# Mutating a minibinder against a Cerasicoccus response regulatory domain-containing protein

The starting design was an 83-residue minibinder that laid its first two helices against a largely helical face of the target, a response regulatory domain-containing protein from Cerasicoccus. All structures and binding outcomes here were predictions drawn from modelled interfaces, not measurements.

Target sequence: MPSLLIVDDLPAIHEMLTGLMGATGYLCAGASSGEEALMRYRQSRFDVVLIDYAMEPMDGLELSRRLLNTDPNVVIILMSGFTSEDLAHDALDVGIYLVIEKPIQIDSLMVAVEKAYEESKVRRPQLKEADIEGLPSLAEHLQLAEENYVGFVLDVCGGDREKAEGILGVEIT

Starting binder: NRRRRRRRLSKEEVEELAEEFLELAEEQVEEIEEEIEDEEERDELIDQIEELAEEAIEYLKKNQDEEHQEKLKKAFKKILKRQ

Predicted starting complex, target first:
Amino acid sequence: MPSLLIVDDLPAIHEMLTGLMGATGYLCAGASSGEEALMRYRQSRFDVVLIDYAMEPMDGLELSRRLLNTDPNVVIILMSGFTSEDLAHDALDVGIYLVIEKPIQIDSLMVAVEKAYEESKVRRPQLKEADIEGLPSLAEHLQLAEENYVGFVLDVCGGDREKAEGILGVEIT
Amino acid sequence: NRRRRRRRLSKEEVEELAEEFLELAEEQVEEIEEEIEDEEERDELIDQIEELAEEAIEYLKKNQDEEHQEKLKKAFKKILKRQ
């Protein structure tokens, strides 16, 4: 199942796109900032990342740079309210696959994401039987995901265990 | 083979998503109207949100039968008239 991370500092934007793209067959997650996006990427890698350029304090170019340093095979689409020779040059230097102009037209976005996913398959090697044997079990994967999320919430709460437990809805053991 | 073509959403699934998108847009627009003082910046953000909601809902209805499309068009016109 193709995976997509959507990053936009307007929560309504990434939540609507997450809902729409999820309904059309993508495993989606959203983030409201570059720091949140990096956190989510550490928890689970994505095939395609859709990033808004105009974010603070980490803009979309800087986020893209950090993601590609972490995973050279990620395919990035940058959304911008304007285009210029400088932005196009910077996007190329960073390794961004495509820049699309806002306002977002959904039909065009669907085509772009599909093309980005096809590129992602070219960048990532096909799994072979030996590679499959190295995959974690479902139980191992779920345990790691849980531990990472618990750690994320603790960090957000500044190490305040009681506050984190309130958010998580369970006791941290 | 059916999985190779994108599955059509049920009428209930499309309606639920459309309502969710309208609520998300409305809540964000209210926050922007309260928090953003610069009129030009405020209007640009609101336009971005409302245009995305409009296009996302229209995309969803393309994956439905004709009967359901009229229902979504009415709900859609309602949110656009609010502004």

The binder's Phe21, Leu52 and Tyr59 covered a hydrophobic patch that included target Ile13, Met16, Leu17, Leu20 and Ile106. Around it, binder Gln28 hydrogen-bonded to the backbone of target Ala12, binder Gln48 hydrogen-bonded to target Lys102, and binder Lys62 formed a salt bridge with target Asp107. Each step mutated the best binder so far, called the parent sequence.

Step 1. The predicted verdict on Leu9 to Pro with Glu55 to Trp was greatly reduced binding. Loop residue Leu9 had rested on target Ala23, while Glu55 in helix 2 had hydrogen-bonded to the backbone of target Ile106. The variant could not be placed reliably. Proline may have constrained the loop, or tryptophan may have crowded the edge of the site.

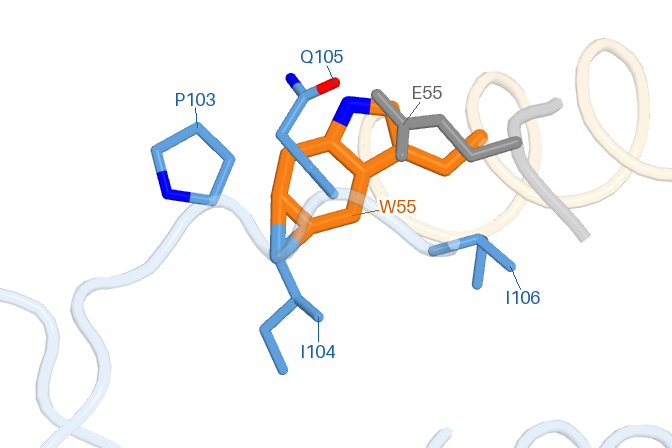
Glu55 to Trp, with the old side chain in gray, the new one in orange, and target Pro103, Ile104, Gln105 and Ile106 in blue. These views use one predicted model apiece and draw its polar contacts as dashes; only those that persist from model to model count as bonds in the text.

Step 2. Predicted binding strength for Ala56 to Leu with Lys77 to Glu was higher than for the parent sequence. Ala56 in helix 2 had scarcely reached target Leu20 and Ile106, whereas leucine packed against both and against target Met16, in a shifted pose. Position 77 in helix 3 made no lasting contact either way, so better filling of the hydrophobic patch was the likelier cause, though it was not isolated. Both mutations were carried forward.

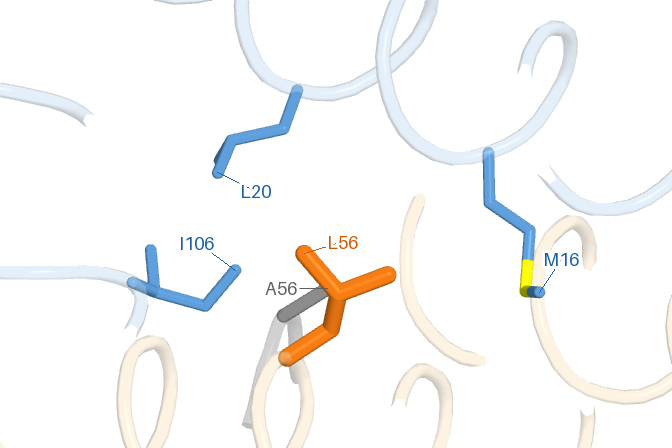
Ala56 to Leu beside target Met16, Leu20 and Ile106.

Step 3. Arg3 to Tyr with Tyr59 to Asp seemed to hurt modelled binding badly. Loop residue Arg3 had no regular partner, but Tyr59 in helix 2 had spanned target Leu20, Ile106, Asp107 and Met110. No dependable pose emerged. Aspartate plausibly gave up the ring's broad packing while bringing a negative charge toward target Asp107.

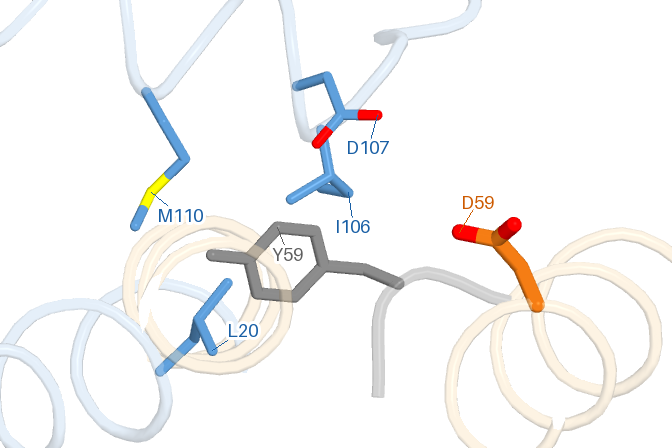
Tyr59 to Asp, laid onto the parent's pose, with target Leu20, Ile106, Asp107 and Met110.

Step 4. For the variant combining Leu9 to Met and Tyr59 to Asp, predicted binding deteriorated sharply. Leu9 had contacted target Ala23 and Thr24, and methionine kept its hydrophobic character, yet the binder again found no convincing position. Suspicion fell on Asp59, the mutation shared with the previous step.

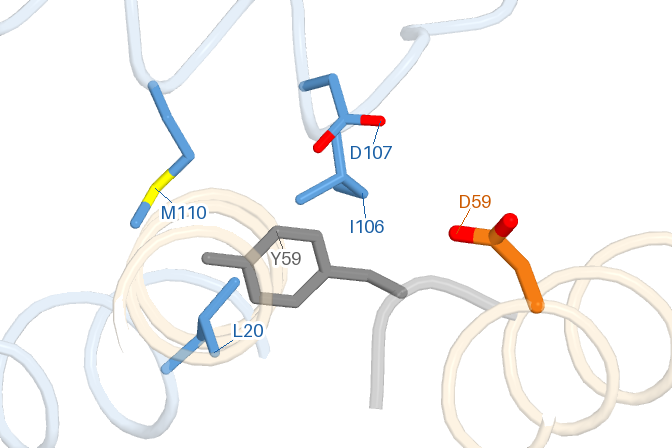
Tyr59 to Asp near target Leu20, Ile106, Asp107 and Met110, overlaid on the parent's pose.

Step 5. The Arg7 to Ile and Leu56 to Phe variant, built from the parent sequence, was predicted to be much the weaker binder. Loop residue Arg7 had hydrogen-bonded to the backbone of target Ala23, which an isoleucine side chain cannot do. Phenylalanine may also have been too bulky for leucine's place among target Met16, Leu20 and Ile106. The pose was too uncertain to distinguish these explanations.

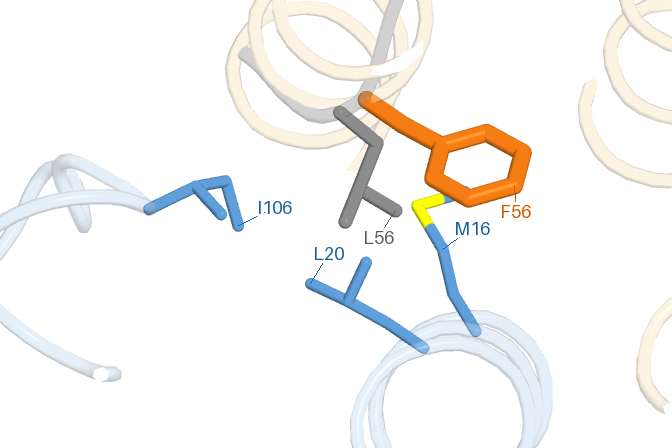
Leu56 to Phe with target Met16, Leu20 and Ile106.

Step 6. When the binder took on Phe21 to Tyr and Leu56 to Val, its computed engagement with the target was severely impaired. Phe21 in helix 1 had covered target Met16, Gly19 and Leu20, but tyrosine kept only Met16. The shorter Val56 merely grazed target Leu20 and Ile106. Both positions thus lost packing on target Leu20, suggesting that this patch needed close nonpolar cover.

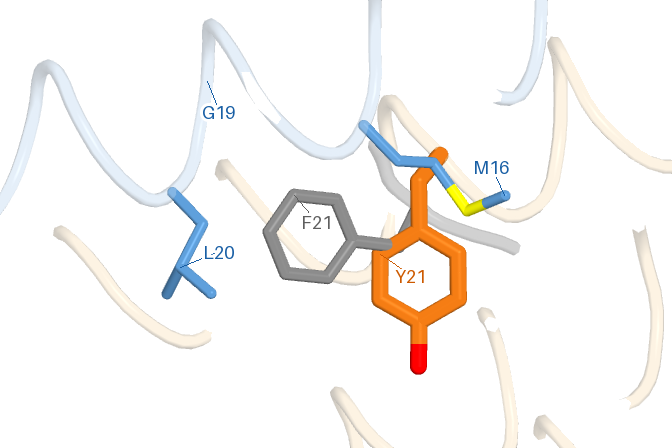
Phe21 to Tyr beside target Met16, Gly19 and Leu20.

Step 7. The computed verdict on Glu55 to Leu with Leu60 to Glu was much reduced binding. Both helix 2 residues had made only glancing contact, Glu55 with target Ile104 through Ile106 and Leu60 with target Leu20. The variant had no reliable pose, and those light contacts explained little. A charge at position 60 may have disturbed the binder's own packing.

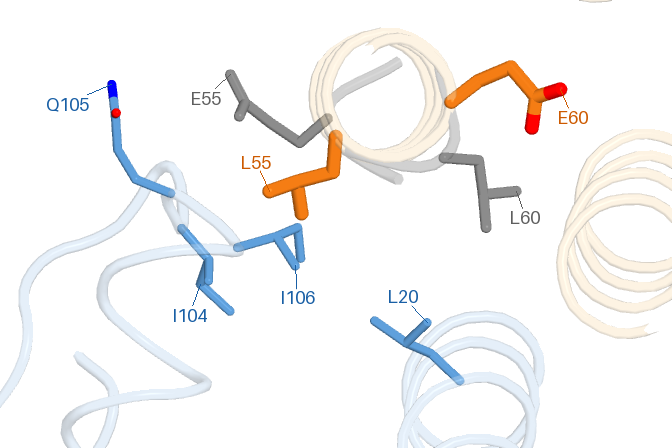
Glu55 to Leu and Leu60 to Glu, laid onto the parent's pose, with target Leu20, Ile104, Gln105 and Ile106.

Step 8. Modelled binding strength for Leu9 to Phe with Ile49 to Val was higher than for the parent sequence. Phe9 kept leucine's contact with target Thr24 but not Ala23, and binder Arg7 also settled against that threonine. Val49 in helix 2, like the isoleucine before it, only brushed target Leu10, Ile13 and Met16. These small changes did not clearly explain the gain. Both mutations entered the parent sequence.

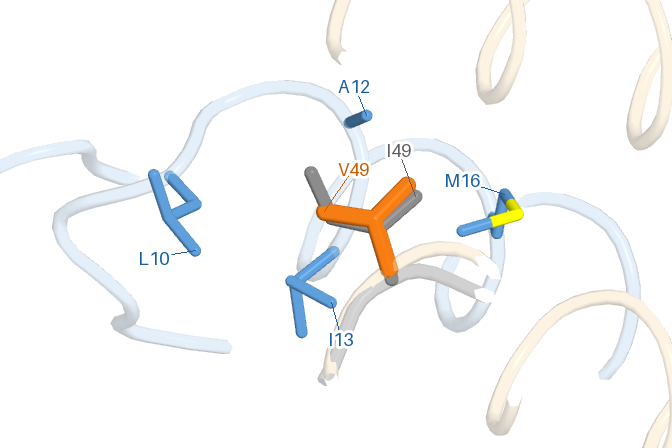
Ile49 to Val with target Leu10, Ala12, Ile13 and Met16.

Step 9. Gln28 to Glu with Leu45 to Phe appeared to hurt predicted binding greatly. Gln28 in helix 1 had lain against target Leu10 and Ala12, hydrogen-bonding to the latter's backbone, while Leu45 in helix 2 had skimmed target Leu10. The variant's placement was unresolved. Glutamate lacks the donor group of glutamine's amide and may have broken that bond, although the larger Phe45 could also have contributed.

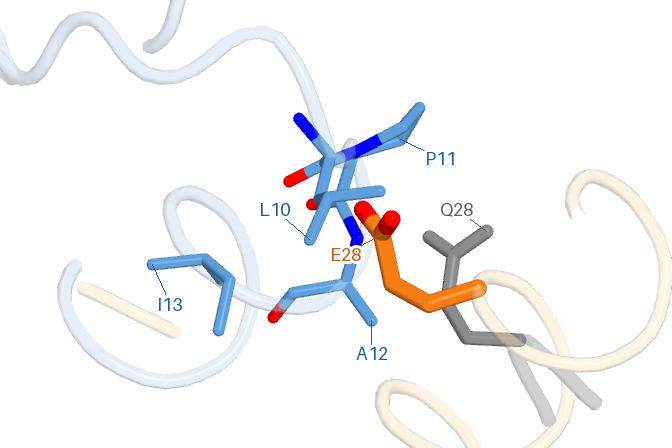
Gln28 to Glu, laid onto the parent's pose, with target Leu10, Pro11, Ala12 and Ile13.

Step 10. For the Arg6 to Tyr and Lys62 to Arg variant, predicted binding persisted about unchanged. Loop position 6 had no lasting target contact in either form, and Arg62 in helix 2 preserved the salt bridge to target Asp107. Either positive side chain apparently served there. The parent sequence was retained.

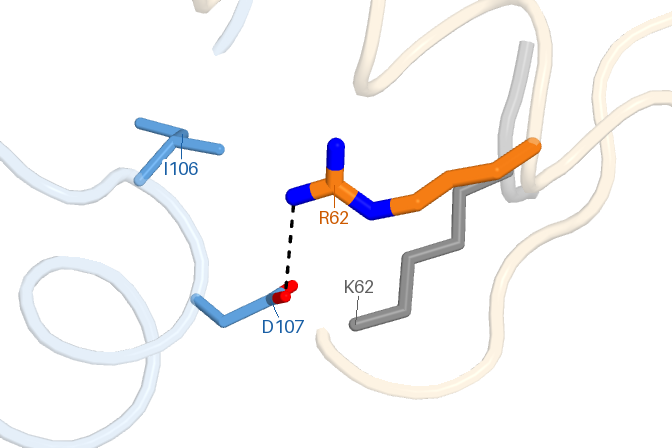
Lys62 to Arg beside target Ile106 and Asp107.

Step 11. Built from the parent sequence, the Leu24 to Lys and Tyr59 to Asp variant was modelled as by far the weaker binder. Lys24 in helix 1 kept leucine's contacts with target Glu15 and Met16 and added a salt bridge to that glutamate. Asp59 still touched target Ile106, but lost target Leu20 and Met110 and sat near the like charge of target Asp107. Lost packing and repulsion fitted all three Asp59 variants.

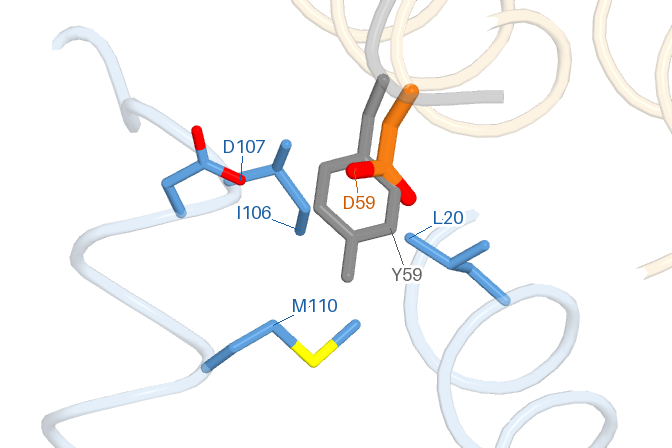
Tyr59 to Asp with target Leu20, Ile106, Asp107 and Met110.

Step 12. With Arg4 to His and Leu17 to Asn, the binder's expected engagement was heavily impaired. Loop residue Arg4 had sat near the positive target Lys121, whereas histidine lay against target Glu114. Asn17 in helix 1 lost leucine's faint contact with target Gly19 and Ala23, and binder Glu55 came off target Ile106. The contacts did not account for so large a loss, though asparagine may have destabilized the helix.

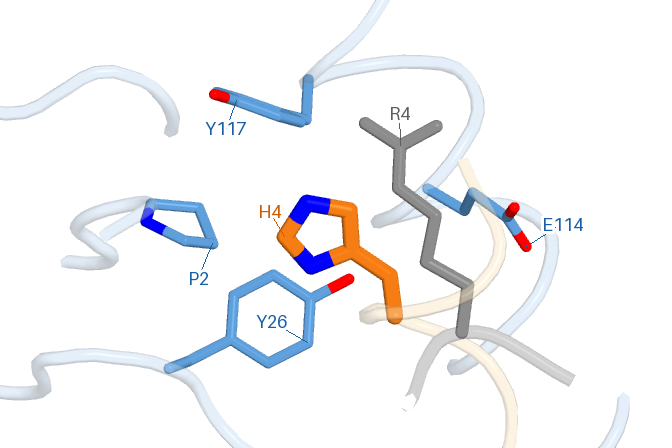
Arg4 to His, with the parent laid onto the new pose, near target Pro2, Tyr26, Glu114 and Tyr117.

Step 13. Arg4 to Lys with Lys62 to Pro seemed to hurt computed binding. Lys4 no longer sat near target Lys121 and found no other partner. Pro62 lost the salt bridge to target Asp107 and may have distorted helix 2. Binder Arg6 paired with that aspartate instead, apparently without making up the difference.

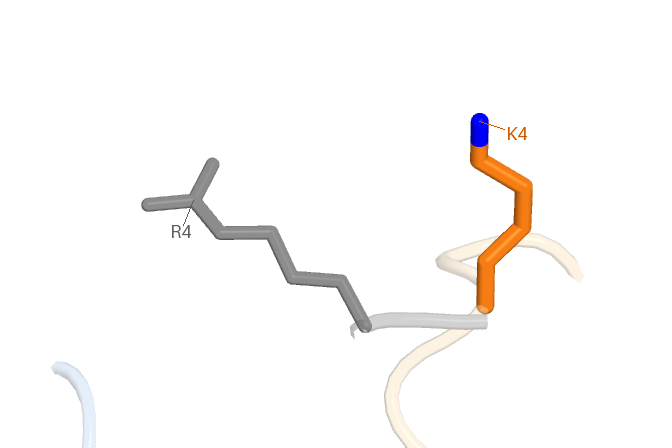
Arg4 to Lys, with the parent laid onto the new pose and no target residue close enough to draw.

Step 14. For Leu24 to Arg with Leu45 to Tyr, modelled binding deteriorated. Arg24 retained target Glu15 and Met16, reached target Ala12 and formed a salt bridge with the glutamate. Tyr45 packed against target Leu10, which leucine had only skimmed, while binder Gln28 lost its contact there. The added interactions may not have repaid the cost of moving polar groups out of water.

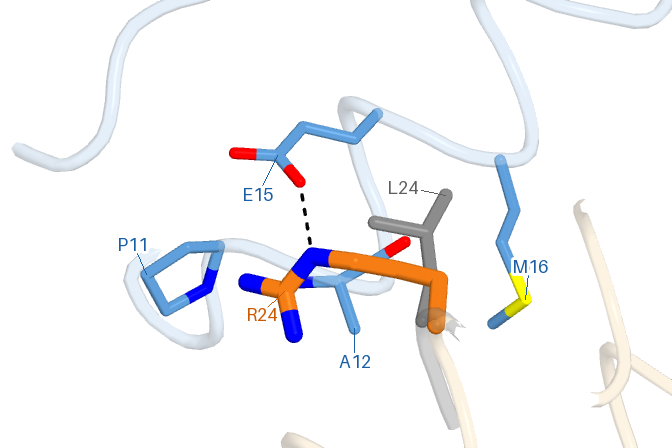
Leu24 to Arg beside target Pro11, Ala12, Glu15 and Met16.

Step 15. The variant made from the parent sequence by Gln48 to Trp and Leu56 to Phe was predicted to bind far more weakly. In helix 2, Trp48 traded the hydrogen bond to target Lys102 for contacts with target Ile13, Met16, Leu17, Pro103 and Ile104, including a backbone hydrogen bond to the last. Phe56 exchanged target Met16 for Ala23. The pose shifted and binder Leu52 left target Ile13 and Leu17, suggesting that the large rings displaced better packing.

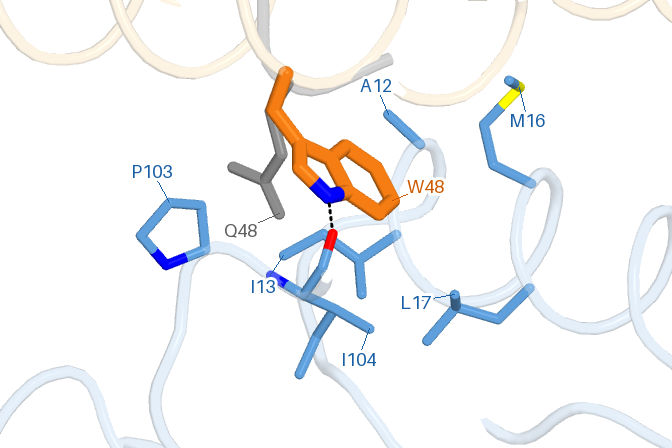
Gln48 to Trp, with the parent laid onto the new pose, among target Ala12, Ile13, Met16, Leu17, Pro103 and Ile104.

Step 16. When the binder took on Leu24 to Met and Glu55 to Phe, its predicted engagement was impaired. Met24 kept the same partners, target Glu15 and Met16, and Phe55 added target Pro103 to the existing contact with target Ile106. The only contact lost was between binder Gln28 and target Leu10, leaving the cause unclear.

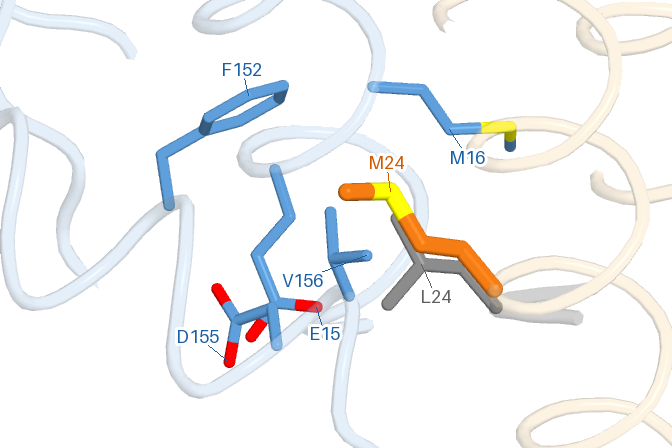
Leu24 to Met, with the parent laid onto the new pose, near target Glu15, Met16, Phe152, Asp155 and Val156.

Step 17. The modelled verdict on Leu24 to Asn with Gln48 to Leu was sharply reduced binding. No trustworthy pose was found. The short, polar Asn24 probably covered target Glu15 and Met16 less well than leucine had, and the Leu48 side chain could not reproduce glutamine's hydrogen bond to target Lys102.

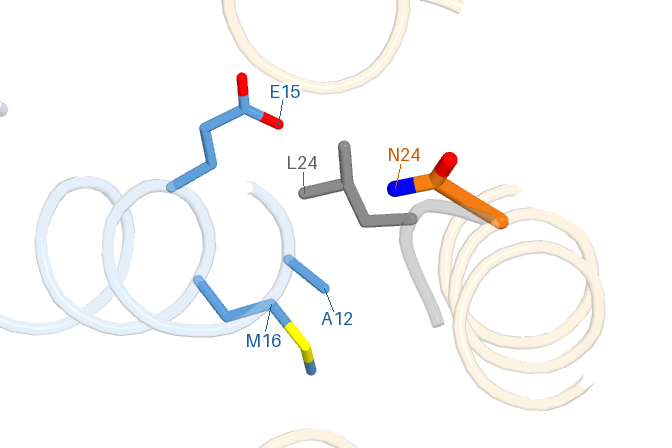
Leu24 to Asn with target Ala12, Glu15 and Met16.

Step 18. Expected binding strength for Leu56 to Tyr with Tyr59 to Met was far lower than for the parent sequence. Leu56 and Tyr59 had jointly covered target Leu20 and Ile106, and without them the binder had no well-defined placement. Tyrosine may have been too large and polar at position 56, while methionine lacked the ring's flat surface at 59.

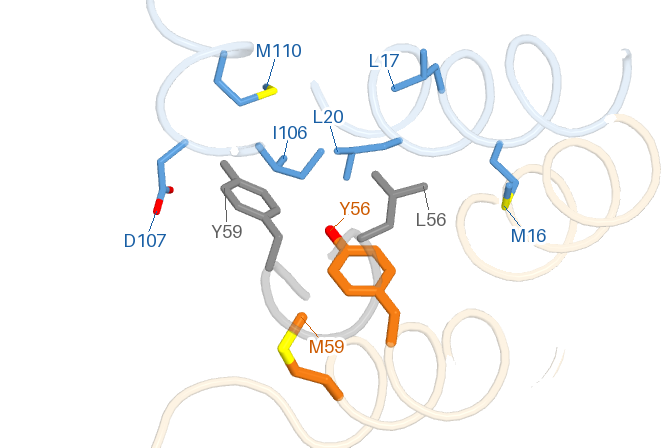
Leu56 to Tyr and Tyr59 to Met, laid onto the parent's pose, with target Met16, Leu17, Leu20, Ile106, Asp107 and Met110.

The best design came from step 8 and carried Leu9 to Phe, Ile49 to Val, Ala56 to Leu and Lys77 to Glu. It was predicted to bind far better than the starting design, with a confidently modelled interface.

Final binder: NRRRRRRRFSKEEVEELAEEFLELAEEQVEEIEEEIEDEEERDELIDQVEELAEELIEYLKKNQDEEHQEKLKKAFEKILKRQ

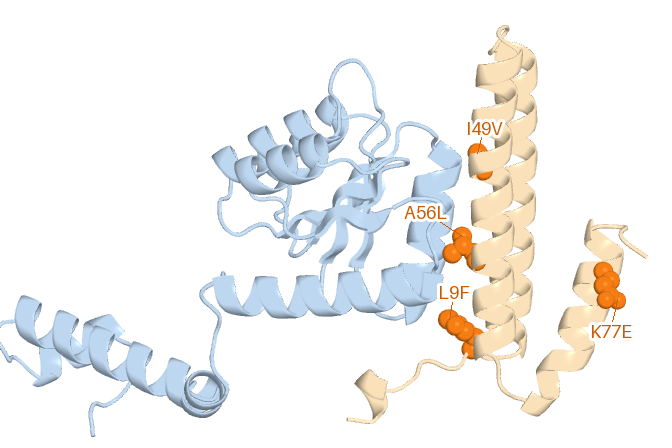
The final complex, with the target in pale blue, the binder in pale orange and the side chains that differ from the start as orange spheres.

The predictions favored close hydrophobic cover of target Ile13, Met16, Leu17, Leu20 and Ile106. On the binder, this meant phenylalanine at 21, tyrosine at 59 and leucines at 24, 52 and 56, with Arg7 and Phe9 resting on target Thr24. At the rim, they favored keeping binder Gln28 and Gln48 for hydrogen bonds to target Ala12 and Lys102, and lysine or arginine at binder position 62 opposite target Asp107. Because mutations came in pairs, individual preferences remained inferences. Within that limit, the predictions argued against aspartate at 59, smaller or aromatic residues at 56, polar or charged replacements for the leucines at 17, 24 and 60, hydrophobic replacements for Gln48 or Glu55, and proline at 9 or 62.